Tuning a nanobody against a RimI-like acetylase

The target is a ribosomal protein S18 acetylase RimI-like enzyme from Alphaproteobacteria, possibly a single domain of it. The site spans helices, strands and loops, mixing small nonpolar side chains with polar groups and exposed backbone.

Target sequence: MLRRAIIADIPRLKIIRSSVVENVLGDASRVLDAHYEWFVVNPGIFLWKEQSEIVAFSAADPRDGSIWALFVLPEFESRGIGSALLEASCNVLKAAGLSRAWLTTDPGTRAERFYRNAGWEVVGTKNDELLLERIF

Starting nanobody: QVQLQESGGGLVQAGGSLRLSCAASAATFDDLIVGWYRQAPGKERAAAAAAAPGGLTFAADSVKGRFTISRDNAKNTVYLQMNSLKPEDTAVYYCAAVDLDNNGNLYWGQGTQVTVSS

Modelled complex:
Amino acid sequence: MLRRAIIADIPRLKIIRSSVVENVLGDASRVLDAHYEWFVVNPGIFLWKEQSEIVAFSAADPRDGSIWALFVLPEFESRGIGSALLEASCNVLKAAGLSRAWLTTDPGTRAERFYRNAGWEVVGTKNDELLLERIF
Amino acid sequence: QVQLQESGGGLVQAGGSLRLSCAASAATFDDLIVGWYRQAPGKERAAAAAAAPGGLTFAADSVKGRFTISRDNAKNTVYLQMNSLKPEDTAVYYCAAVDLDNNGNLYWGQGTQVTVSS
């Protein structure tokens, strides 16, 4: 079940991020407490609950058109959760007036295959990661 | 469900101004990103401007500096102030919203016509 995160959810979101073997959306080491607090309000973080437990989240950055975060706990992958979160975050970028979204991910990973299957195209590299784009 | 009602469209001469309103019929306006789109004759619908609940605003390059979006949470309303209007701004203007707390669904209003005469 998709819902908006609140400040009280941030500790759980950090646990989810640190539990993911690979950083799906780039340099997670640069994610600070202030980043979470900002995104909860600007414009919001989507979270997914299964059986009353938060198992995934995503957020978009409408300032630059990026998907700032998309993390799903490994045991909940392949259930359509990532696709639903990605579409919700893309809707935020659409509503903000952007005609495209971008993100980075490590090459040769499950995340790369996920994005390619979701219609994202590789358009280059950034900091040794693939740069992917989706045109709306 | 979110219902959006646009108003304020009409006919205006080039160089003039209009203010559009988008009133939201939603349980929690504070969870909505609300934006404006426009569709000119023979063209695809394109984004114009948006306002997030936290106060962050956005505008497309084609209207930057001329259109200003603002948000009145007490009235559940988002406004689009359109200044220095050009004939190219002639379009149906649609309000759109994303409900951040409920599935991230995108909702559309019915549209309001803006016509800018030369």

Numbering runs sequentially along each chain, without an antibody scheme. Nothing here was tested at the bench: all structures and effects on binding are computed.

At the start, the binder's CDR1 and CDR3 loops meet target Arg4 and the helix carrying Asn91 to Ala96, while CDR2 reaches target Trp38 and Pro62. Every swap is made in the binder, on the running best, initially the starting nanobody.

Q: Binder Asp101 rests against target Arg4 and hydrogen-bonds to its backbone, while binder Gly54 and Asn103 only graze the surface. What does Gly54→Ser + Asp101→Leu + Asn103→Tyr do?

A: Predicted binding is weaker, and no reliable pose emerges. Leucine's side chain cannot hydrogen-bond, which may matter, but any of the swaps could be responsible.

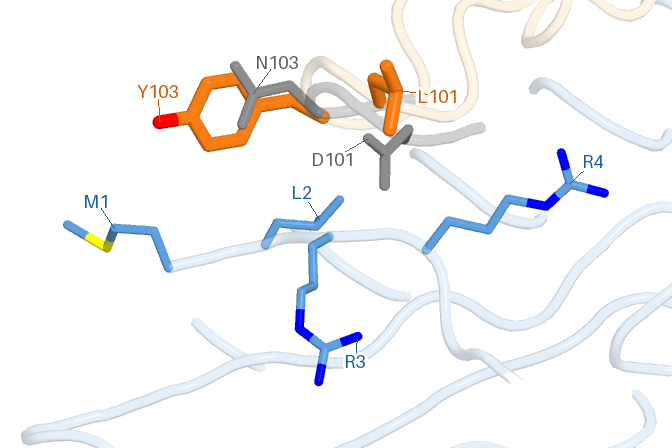
Asp101→Leu + Asn103→Tyr near target Met1 to Arg4, with old side chains gray, new ones orange and target residues blue. The close-ups each come from a single predicted structure, whose polar contacts are dashed; only those that persist from model to model count as bonds in the text.

Q: Val98 in CDR3 sits against target Asn91, Val92 and Ala95. How does Val98→Leu fare?

A: It is predicted to weaken binding. Its placement is uncertain, but the longer side chain may crowd the helix.

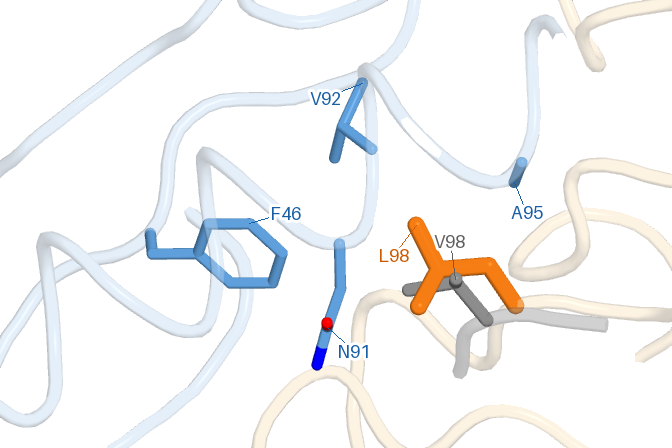
Val98→Leu beside target Phe46, Asn91, Val92 and Ala95.

Q: The backbone of CDR3's Gly104 hydrogen-bonds to target Asn91. What follows from Gly104→Lys?

A: Predicted affinity falls, with no dependable picture of the contacts. Glycine allows close approach and unusual backbone angles, and this loop may need either.

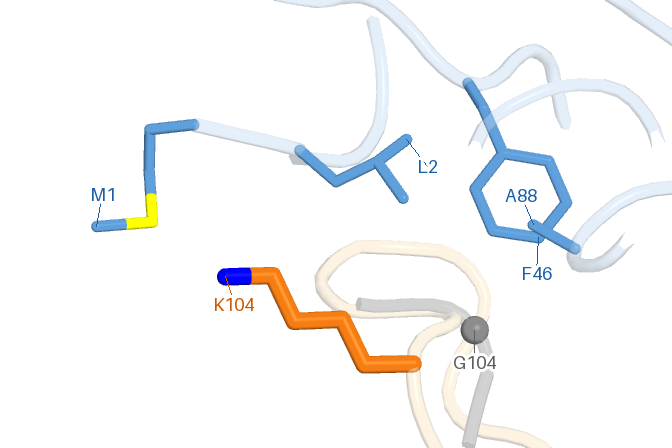
Gly104→Lys overlaid near target Leu2, Phe46 and Ala88.

Q: Binder Gly54 skims target Val41 and Asn42, Leu100 meets target Arg4 and Phe46, and Leu106 meets target Asn91. What about Gly54→Ser + Leu100→Phe + Leu106→Phe?

A: This design is a poorer predicted binder and cannot be placed reliably. The rings may be too bulky, though the swaps' effects are not separated here.

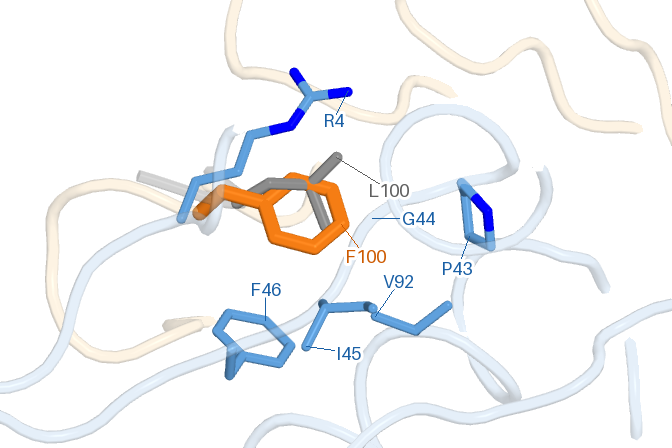
Leu100→Phe among target Arg4, Pro43, Phe46 and Val92.

Q: What does Leu106→Tyr do, at the CDR3 position that leans on target Asn91?

A: The swap is predicted to be harmful. No clear pose shows why; perhaps a broad, rigid ring fits the helix less well than leucine.

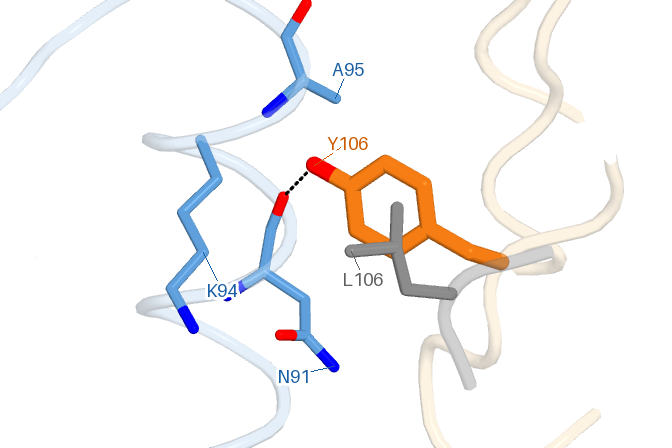
Leu106→Tyr beside target Asn91, Lys94 and Ala95.

Q: Binder Gly35 brushes target Ala95, Val98 lies on the same helix, and Asn103 skirts target Met1, Leu2 and Ala88. How does Gly35→Val + Val98→Leu + Asn103→Ile compare?

A: Predicted binding is weaker and the pose unresolved. Val98→Leu was unfavorable alone, so it plausibly contributes.

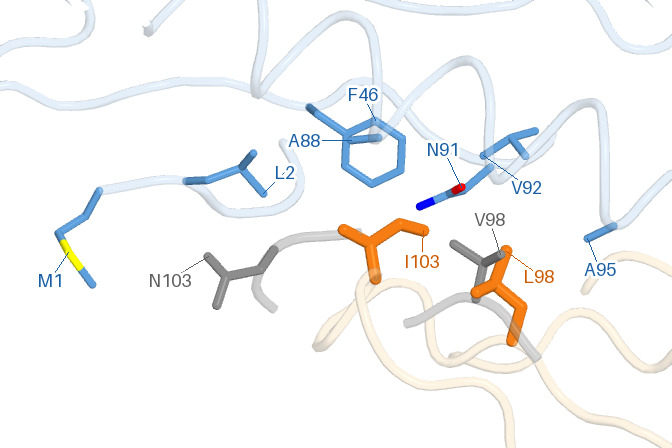
Val98→Leu + Asn103→Ile near target Leu2, Ala88, Asn91 and Val92.

Q: Gly35 in CDR1 has only faint contact with target Ala95. What happens with Gly35→Ile?

A: Predicted affinity falls. The new contacts are uncertain, but there may be too little room here for a branched side chain.

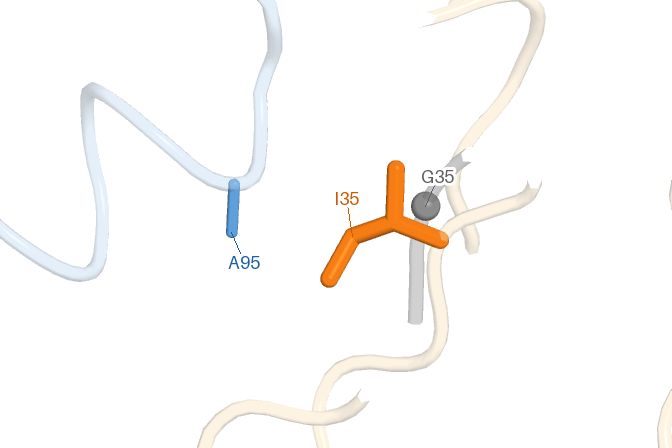
Gly35→Ile beside target Ala95.

Q: What does Gly104→Leu do, where the binder's backbone bonds to target Asn91?

A: It is predicted to weaken binding, leaving no trustworthy pose. Since charged and nonpolar replacements both lose, glycine's size or flexibility is probably what counts.

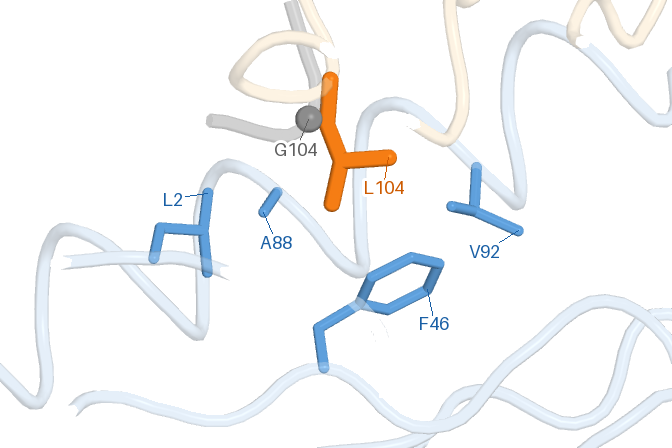
Gly104→Leu near target Leu2, Phe46, Ala88 and Val92.

Q: In CDR3, Asp99 grazes target Phe46, while Asp101 and Gly104 hydrogen-bond to target Arg4 and Asn91, respectively. How does Asp99→Leu + Asp101→Gln + Gly104→Ile fare?

A: It is a poorer predicted binder, with an unsettled pose. Losing the glycine may be enough, and removing negative charge near target Arg4 could add to the cost. The starting nanobody remains the running best.

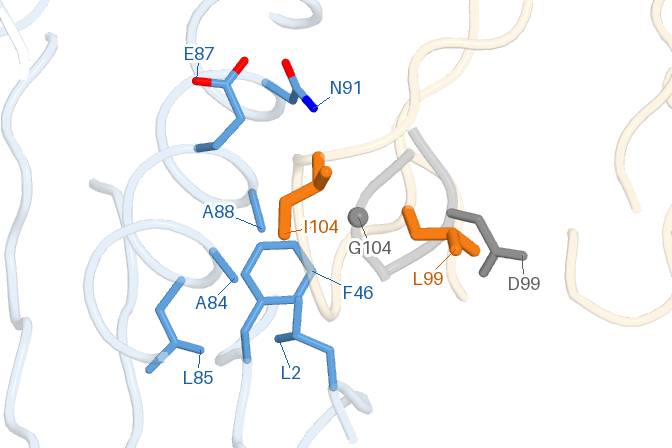
Asp99→Leu + Gly104→Ile overlaid near target Leu2, Phe46, Ala88 and Asn91.

Q: Phe58 in CDR2 lies against target Pro62 and Ala96. What comes of Phe58→Asn?

A: Predicted binding is stronger, and this becomes the running best. Asparagine hydrogen-bonds to the backbone of both target residues, which probably suits this pose better than a ring's packing. The gain comes despite losses elsewhere, including binder Leu100's contact with target Phe46 and binder Asp101's bond to target Arg4.

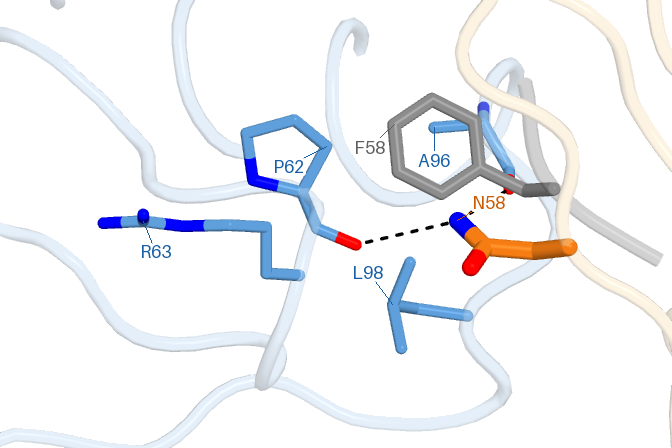
Phe58→Asn beside target Pro62, Arg63, Ala96 and Leu98.

Q: Ile33 in CDR1 now touches target Pro43, Val92, Ala95 and Ala96. What does Ile33→Leu do?

A: Predicted affinity rises, so Leu33 joins Asn58 in the running best. Leucine gives up target Ala96 but keeps the others, while CDR3 regains its contact with target Phe46 and its bond to target Arg4. Moving the side chain's branch point may let the neighboring loop seat better.

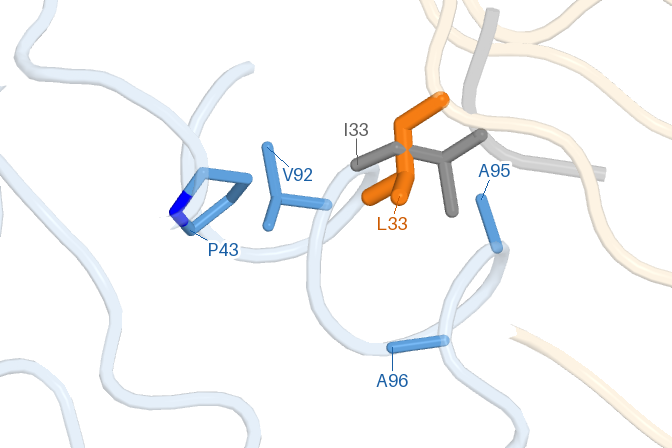
Ile33→Leu among target Pro43, Val92, Ala95 and Ala96.

Q: Binder Leu100 now nestles among target Arg4, Pro43 and Phe46. How does Leu100→Phe do alone?

A: Predicted binding is far weaker. The ring also reaches target Gly44 and Val92, but binder Leu33 loses target Pro43, binder Val98 loses target Ala95, and binder Asn58 loses its bond to target Ala96. The added bulk seems to unseat other parts of the interface.

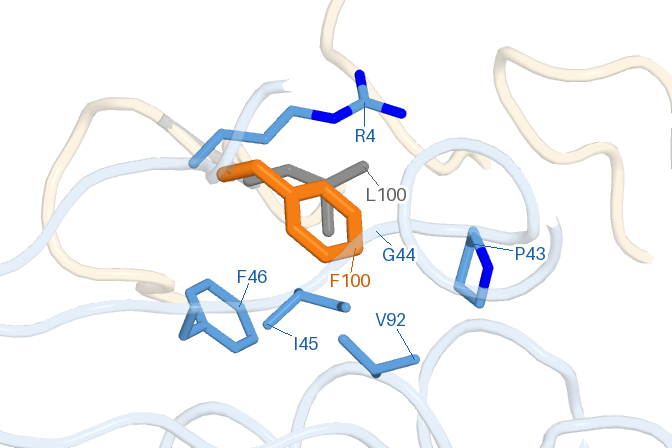
Leu100→Phe among target Arg4, Pro43, Gly44, Phe46 and Val92.

Q: Binder Leu106 now rests on target Asn91 and Lys94. What about Leu106→Glu?

A: Predicted affinity falls sharply, and no credible pose results. Although glutamate could in principle pair with lysine, this spot appears to prefer leucine's nonpolar packing.

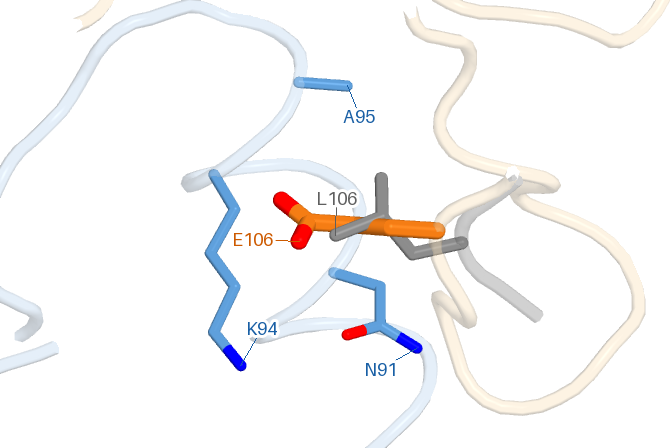
Leu106→Glu overlaid beside target Asn91, Lys94 and Ala95.

Q: Binder Asn58 bonds to the backbone of target Pro62 and Ala96. With Leu33 in the binder, what does Asn58→Phe do?

A: The reversal is predicted to be very harmful. The ring touches the same residues without the hydrogen bonds, a likely cost, and binder Leu33, Val98 and Leu106 each lose some packing.

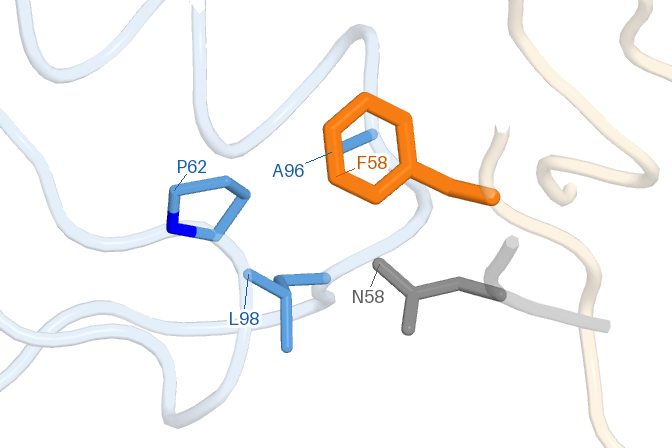
Asn58→Phe beside target Pro62, Ala96 and Leu98.

Q: How does Leu100→Arg fare, where leucine contacts target Arg4, Pro43 and Phe46?

A: It is a much poorer predicted binder, with no reliable placement. A long, positive side chain probably suits neither the nonpolar patch nor the charge of target Arg4.

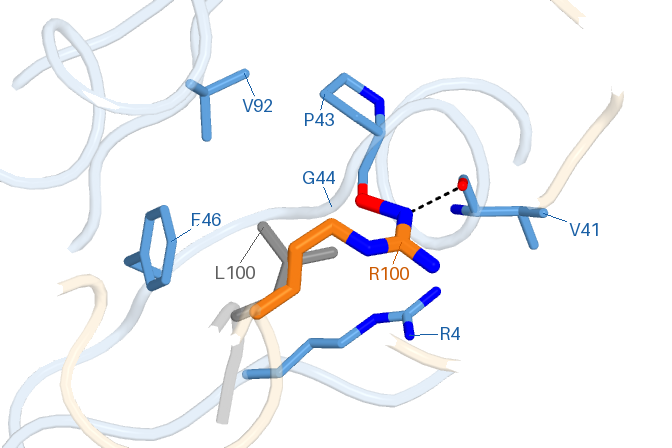
Leu100→Arg near target Arg4, Pro43, Phe46 and Val92.

Q: In CDR2, Gly54 brushes target Asn42, Leu56 has no consistent partner, and Asn58 bonds to target Pro62 and Ala96. What does Gly54→Leu + Leu56→Gly + Asn58→Phe do?

A: It is predicted to strengthen binding and becomes the running best. The pose shifts: binder Leu54 meets target Val41, and Phe58 settles among target Trp38, Asn42, Pro43, Pro62 and Arg63. In the binder's framework, Ala47 gains a backbone-to-backbone hydrogen bond with target Gly97, while Tyr37 loses its bond to target Lys94. Because Asn58→Phe alone was strongly unfavorable, one or both companion swaps must matter; trimming position 56 may give the ring room to move.

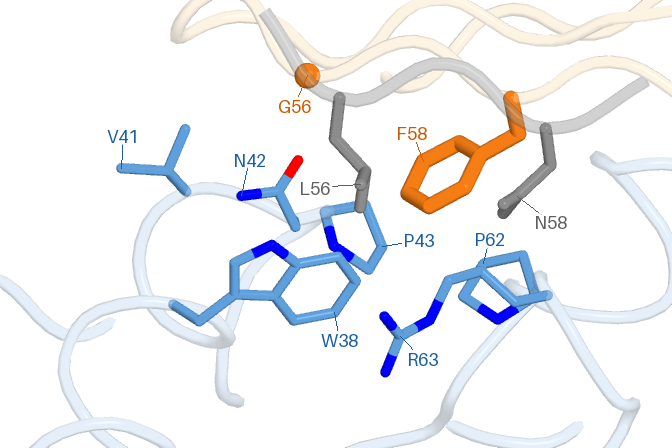
Leu56→Gly + Asn58→Phe overlaid near target Trp38, Asn42, Pro43, Pro62 and Arg63.

This last design is the best overall, and a far better predicted binder than the start, with a confidently modelled interface. It carries Ile33→Leu + Gly54→Leu + Leu56→Gly, with position 58 back at phenylalanine.

Final sequence: QVQLQESGGGLVQAGGSLRLSCAASAATFDDLLVGWYRQAPGKERAAAAAAAPLGGTFAADSVKGRFTISRDNAKNTVYLQMNSLKPEDTAVYYCAAVDLDNNGNLYWGQGTQVTVSS

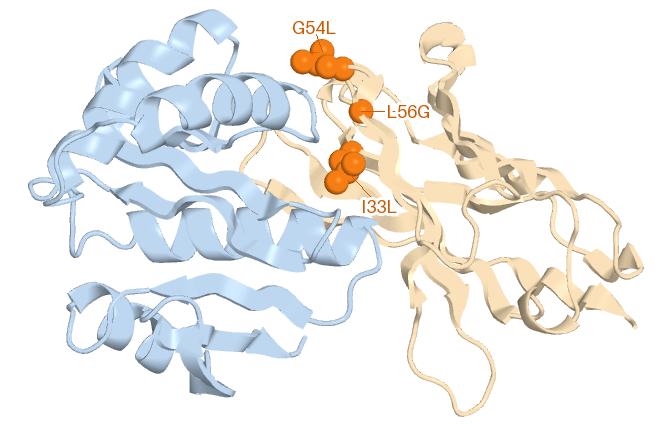
The whole final complex, with the target pale blue, the binder pale orange and side chains that differ from the start as orange spheres.

For this target, the predictions favor aliphatic side chains of closely matched size at the center: binder Leu33 on target Pro43 and Val92, binder Val98 and Leu106 along the helix at target Asn91, and binder Leu100 against target Arg4 and Phe46. Around them, the binder's acidic Asp31 and Asp101 hold target Arg4, and the backbones of binder Gly104 and Ala47 bond to target Asn91 and Gly97, respectively. Binder position 58 depends on its neighbors: asparagine is favored alongside Gly54 and Leu56, but phenylalanine with Leu54 and Gly56 is the better predicted combination.

The predictions argue against enlarging binder Gly35, Val98 or Gly104, and against aromatic or charged replacements like those tried at Leu100 and Leu106. A side chain that touches more of the target can still lower predicted affinity, so each swap is best judged across the whole interface.